The target was L-seryl-tRNA(Sec) selenium transferase from Enterobacteriaceae, represented by a sequence that may be a single domain. Its site comprised two helical stretches with leucines and alanines set among polar and charged residues.

Target sequence: MLTRSAEVIQIQAQRLQALLAAHYGAEFAVQVMPCLSQIGSGSLPVDRLPSAALTFTPHDGRGSHLESLAARWRELPVPVIGRIYDGRLWLDLRCLEDEQRFLEMLLK

Starting minibinder, 89 residues: SRMSKKEIMKKIDKLLDEIEKLDDDADSAEYLKIVNGLKKLVKEYAKNPGAGEKLKKKLKKRAKKSDKEFLKLVVIFLIKVIERELAKQ

Predicted starting complex, target first:
Amino acid sequence: MLTRSAEVIQIQAQRLQALLAAHYGAEFAVQVMPCLSQIGSGSLPVDRLPSAALTFTPHDGRGSHLESLAARWRELPVPVIGRIYDGRLWLDLRCLEDEQRFLEMLLK
Amino acid sequence: SRMSKKEIMKKIDKLLDEIEKLDDDADSAEYLKIVNGLKKLVKEYAKNPGAGEKLKKKLKKRAKKSDKEFLKLVVIFLIKVIERELAKQ
């Protein structure tokens, strides 16, 4: 089980949001939004835990910008995997253990 | 007109000192205001010949000495800003 509460994850997300908004802000609105982390085996009902996510919404509404961003992050040496839905790229931060490395990878 | 290198550095140091004083529950808008201010100052400073490399070294040293996680993250961000500015030269 992950040890961080949703409130701790939200505080971490707020710090990262400020930096990522300053970096990505020309193309994307960057927000902290509540989410549910899915935890469970593939053969059982999925448990969901309160969490926080960084969301990236293209200012021009174009989904191709989301797919391009997601693809870039998948190709990193340590891939960063987000989910695209509701016109946003979502990064649930529950499993984030190294904020500095995460930021370094996303600022490339 | 542009500020002098000395004036820019004083403002950078002041904003970094403000980060050291921030509570963990500080307003998200306060974080962004400080980060955007630092971004502008660092870009301007790095336009001076040789200044960008010197500033990167100073920022790394300050981050290493700090116990404040947000300062360490800001330094990572600012180093990237400097590197992009240097690449234009």
């Amino acid at each position: 089980m992950l040890t961080r509460s949703a409130e701790v994850i939200q505080i971490q997300a707020q710090r990262l949001q400020a930096l990522l908004a300053a970096h990505y802000g020309a193309e994307f609105a960057v927000q902290v939004m509540p989410c549910l982390s899915q935890i469970g085996s593939g053969s059982l009902p999925v448990d969901r835990l309160p969490s926080a996510a960084l969301t990236f919404t293209p200012h021009d509404g174009r989904g191709s910008h989301l797919e391009s961003l997601a693809a870039r992050w998948r190709e990193l040496p340590v891939p960063v995997i987000g989910r695209i839905y509701d016109g946003r790229l979502w990064l649930d931060l529950r499993c984030l253990e190294d904020e500095q490395r995460f930021l370094e990878m996303l600022l490339k | 007109s542009r500020m002098s290198k000395k004036e820019i550095m004083k403002k950078i140091d002041k904003l970094l000192d403000e980060i050291e004083k921030l509570d963990d529950d500080a307003d998200s808008a306060e974080y962004l205001k400080i980060v955007n201010g630092l971004k502008k100052l660092v870009k301007e400073y790095a336009k001076n010949p040789g200044a960008g490399e010197k500033l990167k070294k100073k920022l790394k040293k300050r981050a290493k000495k700090s116990d404040k996680e947000f300062l360490k993250l800001v330094v990572i961000f600012l180093i990237k800003v400097i590197e992009r500015e240097l690449a234009k030269q």

All structures and binding outcomes were computed, and none was measured experimentally.

Binder helix 2 initially lay along target residues Gln14 to Ala22, while helix 4 bridged both stretches, Arg15 to His23 and Glu99 to Leu107. Each trial mutated the best design so far, termed the template, and was compared with it.

Trial 1 introduced L73V in helix 4, where the leucine lay against target Glu99, Gln100 and Leu103. The mutation pushed predicted binding sharply downward. Valine kept those neighbours and added target Leu19, but binder Ile76 and Lys80 lost contact with target Leu103 and Leu107, respectively. The shorter, β-branched side chain may have seated the helix poorly.

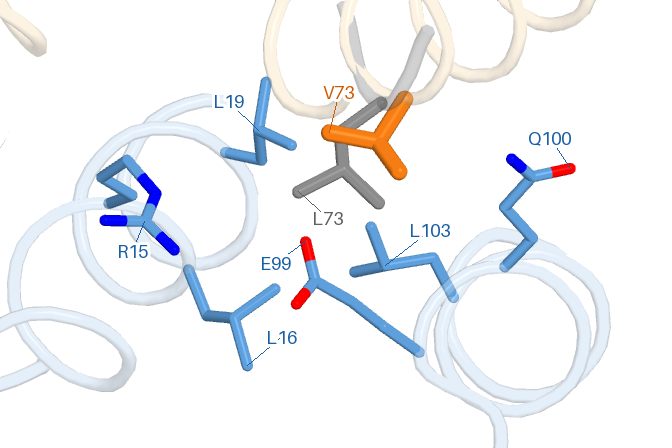
L73V near target Leu19, Glu99, Gln100 and Leu103, with the old side chain gray, the new one orange and target residues blue. Dashes in these pictures mark polar contacts in a single prediction; the text goes by what most predictions agree on, which may be fewer bonds.

Trial 2 combined K39Y and I76N. Binder Lys39 had hydrogen-bonded to the backbone of target Ala22, and Ile76 had rested on target Gln100, Leu103 and Glu104. This variant was predicted to fall far short of the template. The binder adopted another pose, with Tyr39 meeting target Gln31, Met33 and Arg88, and Asn76 lacking a stable partner. Losing both a hydrogen bond and hydrophobic packing probably undermined the original arrangement.

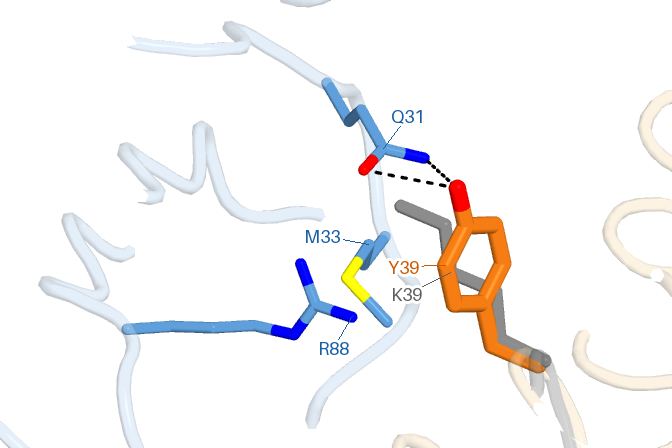
K39Y with target Gln31, Met33 and Arg88, the old binder superimposed on the new pose.

Trial 3 paired N36Q, at a residue grazing target Ala22, with K80H, at one touching target Leu107. The prediction flagged an affinity gain, and both mutations entered the template. Binder Gln36 made no lasting contact, whereas His80 lay against target His23 and Leu107 and hydrogen-bonded to the latter's backbone. Binder Leu73 also reached target Leu19. A ring able to both pack and hydrogen-bond plausibly suited this spot, although neither mutation was tested alone.

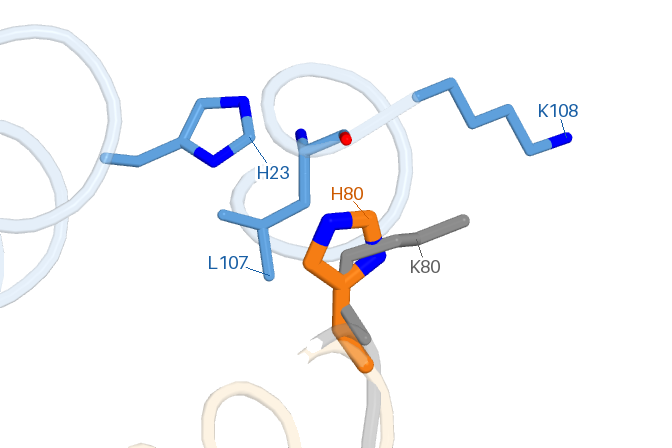
K80H with target His23, Leu107 and Lys108.

Trial 4 made D24F, at a loop residue skimming target Ile11, and F70A, removing a ring from target Arg15 and Leu19. Once these were introduced, modelled binding became neither tighter nor weaker. Binder Ala70 only brushed Arg15, but Phe24 settled against it and binder Tyr31 hydrogen-bonded to its backbone, possibly offsetting the missing ring. The template was unchanged.

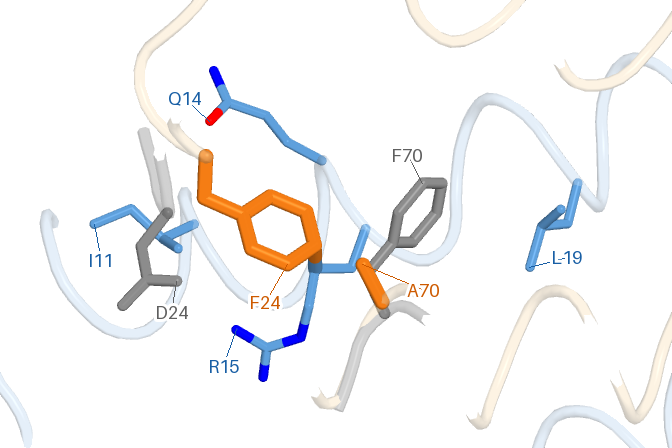
D24F and F70A with target Ile11, Gln14, Arg15 and Leu19.

In trial 5, F77W enlarged a helix 4 ring nestled among target Leu19, Ala22, His23 and Leu107. The computed interface was worse than the template's. Tryptophan kept all but His23, and binder Lys39 lost its hydrogen bond to Ala22, suggesting that the indole was too bulky for this hollow.

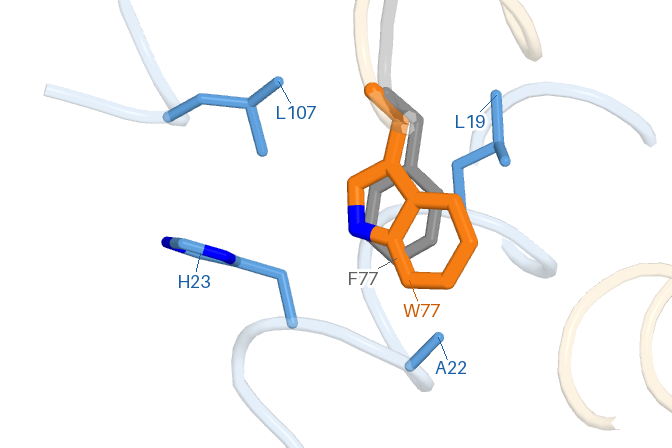
F77W with target Leu19, Ala22, His23 and Leu107.

Trial 6 applied F70W to the phenylalanine covering target Arg15 and Leu19. This moved predicted binding downward. Tryptophan retained only Arg15, and binder Leu73 also parted from Leu19. Poorer burial of that target leucine may have contributed in this template.

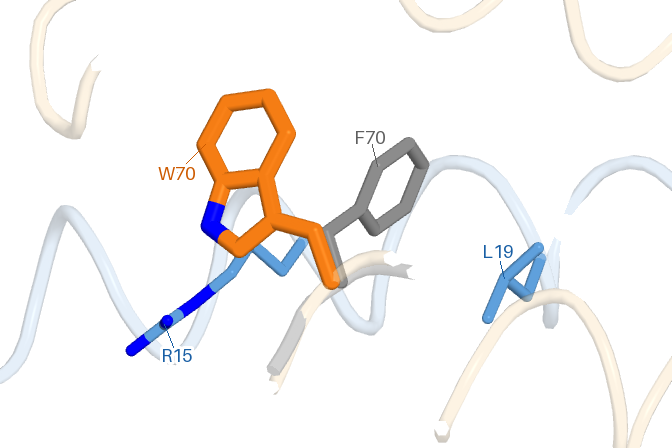
F70W with target Arg15 and Leu19.

Trial 7 tested F77M, replacing the ring between target Leu19, Ala22, His23 and Leu107. The resulting binder greatly underperformed the template in predicted binding. Methionine reached only the two leucines, and binder His80 traded target His23 for Lys108. A slender, flexible chain apparently could not fill the space as the ring had, despite being hydrophobic.

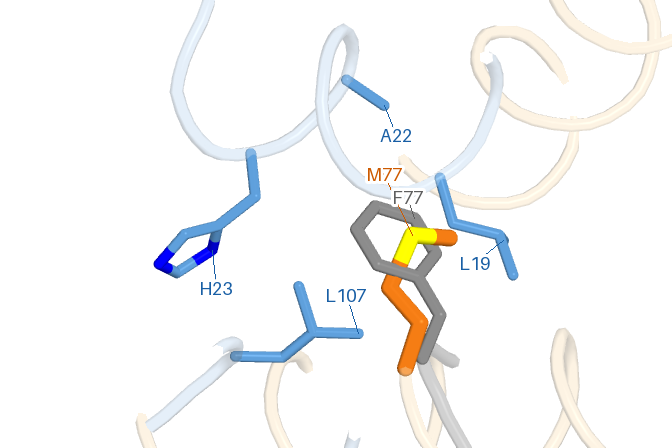
F77M with target Leu19, Ala22, His23 and Leu107.

Trial 8 combined E69G and F77G. Binder Glu69 had hydrogen-bonded to target Gln100 beside the similarly charged Glu99, while Phe77 had filled the hollow at target Leu19 and Leu107. A large affinity loss was predicted. The binder could not be placed reliably, so its contacts were unknown. Two glycines probably both removed interactions and loosened helix 4.

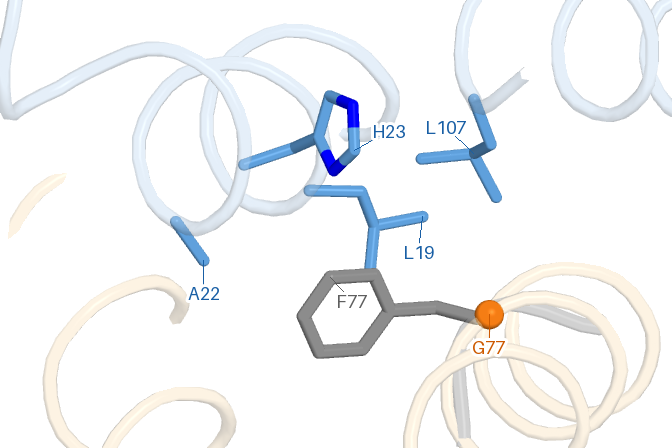
F77G with target Leu19, Ala22, His23 and Leu107, the variant superimposed on the earlier pose.

Trial 9 introduced F77S at the ring touching target Leu19, Ala22, His23 and Leu107. With serine in place, modelled binding became much weaker. Serine scarcely reached the leucines, and binder His80 left target His23. New hydrogen bonds from binder His80 and Arg84 to the target backbone apparently could not compensate for an underfilled hydrophobic hollow.

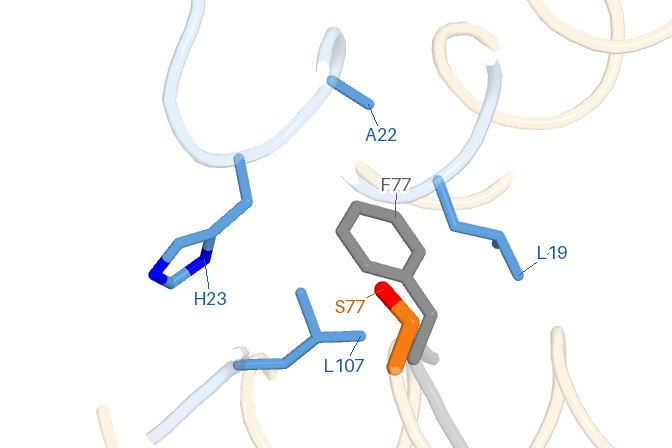
F77S with target Leu19, Ala22, His23 and Leu107.

Trial 10 made L32Q in helix 2, where the leucine lay on target Ala18 and Ala22. The predicted interface was better than the template's, and the mutation was carried forward. Glutamine stayed against Ala18 and hydrogen-bonded to target Gln17. Binder Val35 gained contact with Ala18, although Leu73 lost target Leu19. Glutamine likely suited this polar border by providing an amide while preserving some packing.

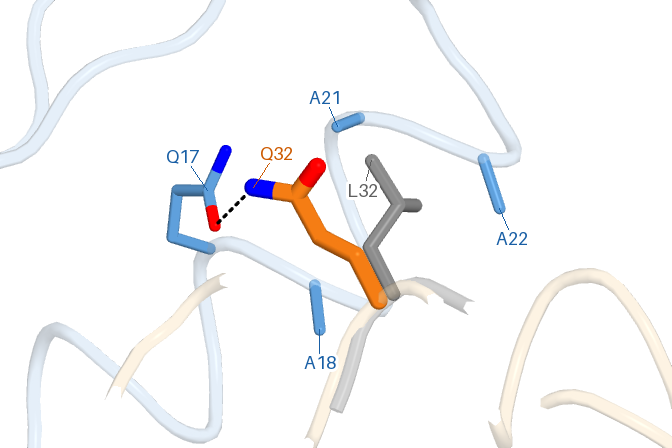
L32Q with target Gln17, Ala18, Ala21 and Ala22.

In trial 11, I76A shortened the side chain resting on target Gln100, Leu103 and Glu104. This lowered predicted binding. Alanine made only glancing contacts with these residues and target Leu107, and binder Glu69 lost its hydrogen bond to Gln100. The position seemed to need more nonpolar bulk than a methyl group supplied.

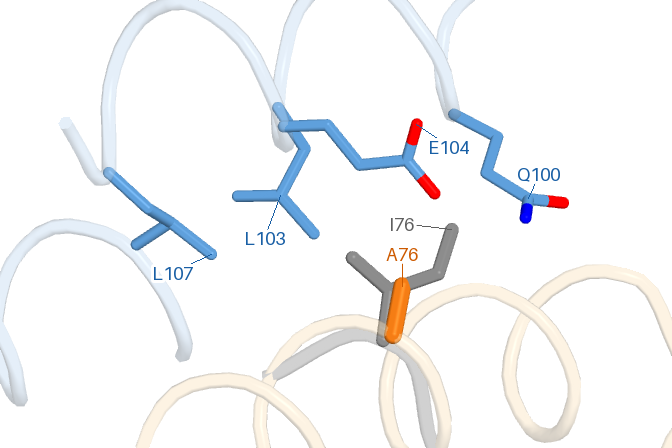
I76A with target Gln100, Leu103, Glu104 and Leu107.

Trial 12 joined R2N, at a loop residue without a stable target partner, to Y31M, at a tyrosine lying along target Gln14 and Arg15. The variant roughly matched the template in predicted binding and was not kept. Binder Asn2 remained unengaged and Met31 preserved both contacts, suggesting that an aromatic ring was dispensable there. Extra helix 4 contacts with target Ala18 and Leu19 brought no evident benefit.

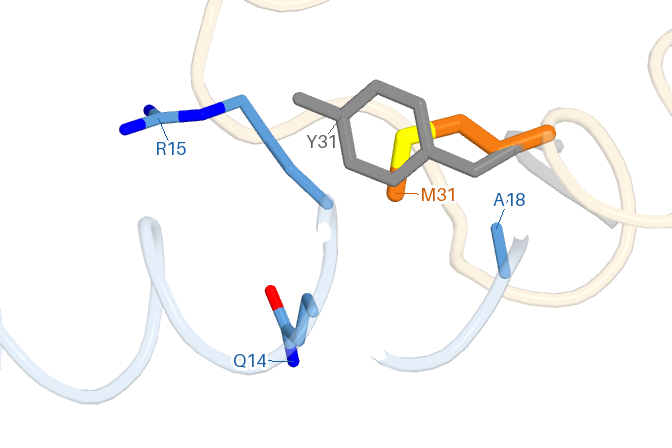
Y31M with target Gln14, Arg15 and Ala18.

Trial 13 combined F70A, at the ring on target Arg15 and Leu19, with L73F, at the leucine against target Glu99, Gln100 and Leu103. The prediction signalled an affinity loss. Binder Phe73 kept the leucine's partners and added Arg15, which Ala70 hardly reached, while binder Glu69 lost its hydrogen bond to Gln100. The relocated ring may have disturbed local packing, but the two mutations' effects could not be separated.

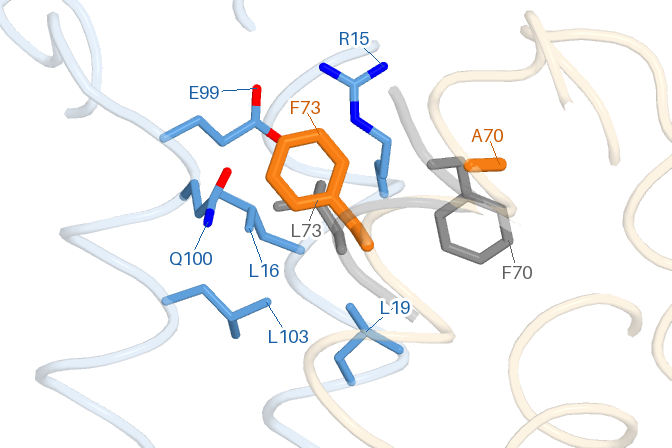
L73F and F70A with target Arg15, Leu19, Glu99, Gln100 and Leu103.

Trial 14 paired D25I, at a loop residue brushing target Ile11, with E69K, at the glutamate touching target Glu99 and hydrogen-bonded to Gln100. With both introduced, expected affinity stayed about level, and the template stood. Binder Ile25 found no consistent partner, Lys69 lay against target Arg15, and several packing contacts elsewhere lapsed. The charge reversal may simply have exchanged one repulsion for another.

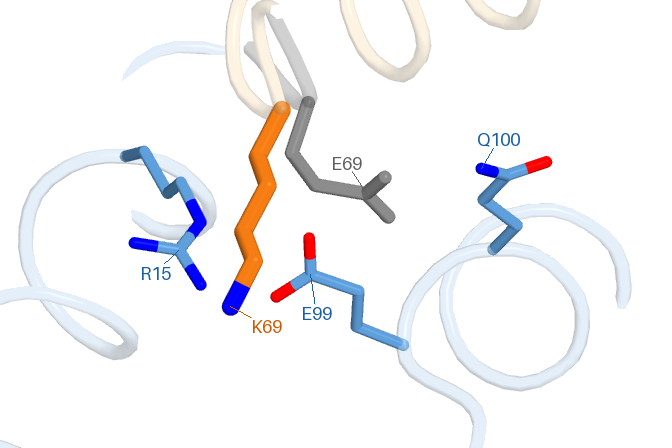
E69K with target Arg15, Glu99 and Gln100.

Trial 15 combined S28A, at a serine just reaching target Gln14 and Gln17, with F70W, at the ring on target Arg15 and Leu19. The computed interface about equalled the template's, and neither mutation was retained. Binder Trp70 again touched only Arg15, while Ala28 settled on Gln14 and binder Asp24 formed a salt bridge with Arg15. These additions may have offset the tryptophan's cost, although the template had also changed since trial 6.

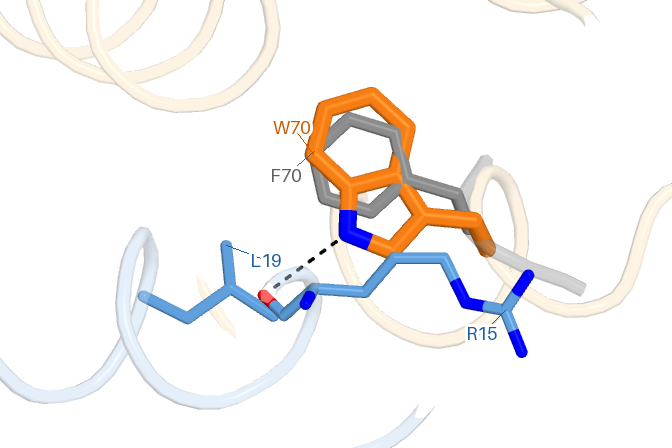
F70W with target Arg15 and Leu19.

Trial 16 made A26V at a loop residue in marginal contact with target Gln14. Predicted binding went essentially nowhere, and the template was kept. Valine likewise only grazed Gln14, probably sitting too far out for its added bulk to matter.

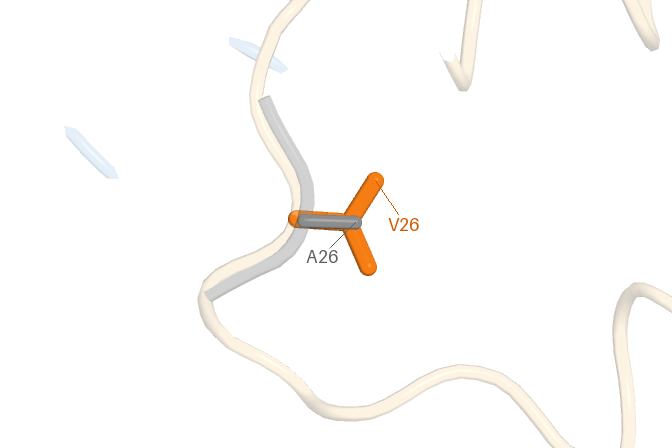
A26V, with no target residue near enough to draw.

Trial 17 introduced G37K at a helix 2 position lacking persistent target contact. The variant was predicted to bind about as well as the template and was not adopted. Lysine was similarly unengaged, presumably facing away from the site, and a new contact between binder Asp25 and target Ile11 made no apparent difference.

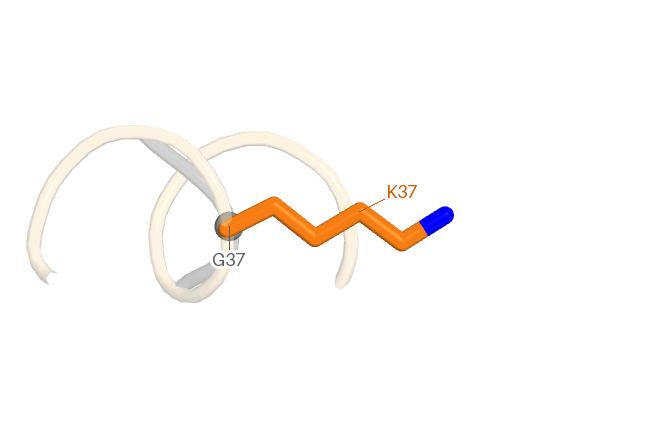
G37K, with no target residue near enough to draw.

The best design overall came from trial 10 and carried L32Q, N36Q and K80H. It had a confidently modelled interface and was predicted to bind better than the starting design.

Final sequence: SRMSKKEIMKKIDKLLDEIEKLDDDADSAEYQKIVQGLKKLVKEYAKNPGAGEKLKKKLKKRAKKSDKEFLKLVVIFLIHVIERELAKQ

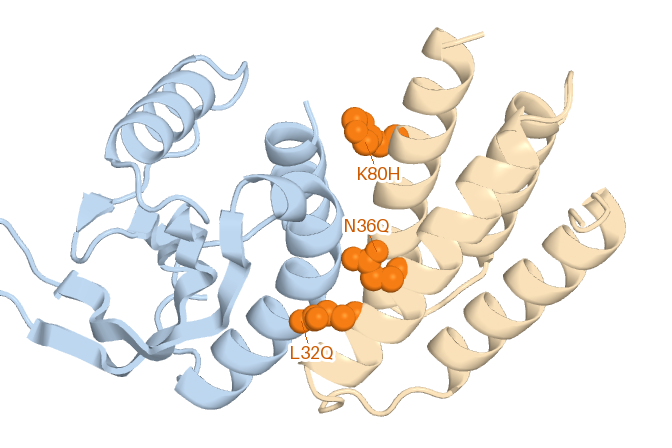
The final complex, with the target pale blue, the binder pale orange and side chains differing from the start as orange spheres.

Overall, the predictions favored a closely fitted hydrophobic face on binder helix 4, covering target Leu19, Leu103 and Leu107. Phenylalanine at position 77 outperformed larger, more flexible and smaller replacements. Leucine was preferred to valine at 73, and isoleucine to alanine at 76. Binder Phe70 was replaced without predicted loss only when accompanying mutations coincided with new contacts to target Arg15.

Around this core, the predictions favored side chains that could both pack and hydrogen-bond: binder Gln32 toward target Gln17 and, tested only alongside N36Q, binder His80 toward target His23 and Leu107. Binder Val35 added nonpolar packing, and Lys39 bonded to the target backbone. In paired mutations, position 31 tolerated methionine and position 69 tolerated lysine, while loop changes brought no predicted gain. The changes to avoid were shrinking the core side chains, making them polar, or enlarging the ring at position 77.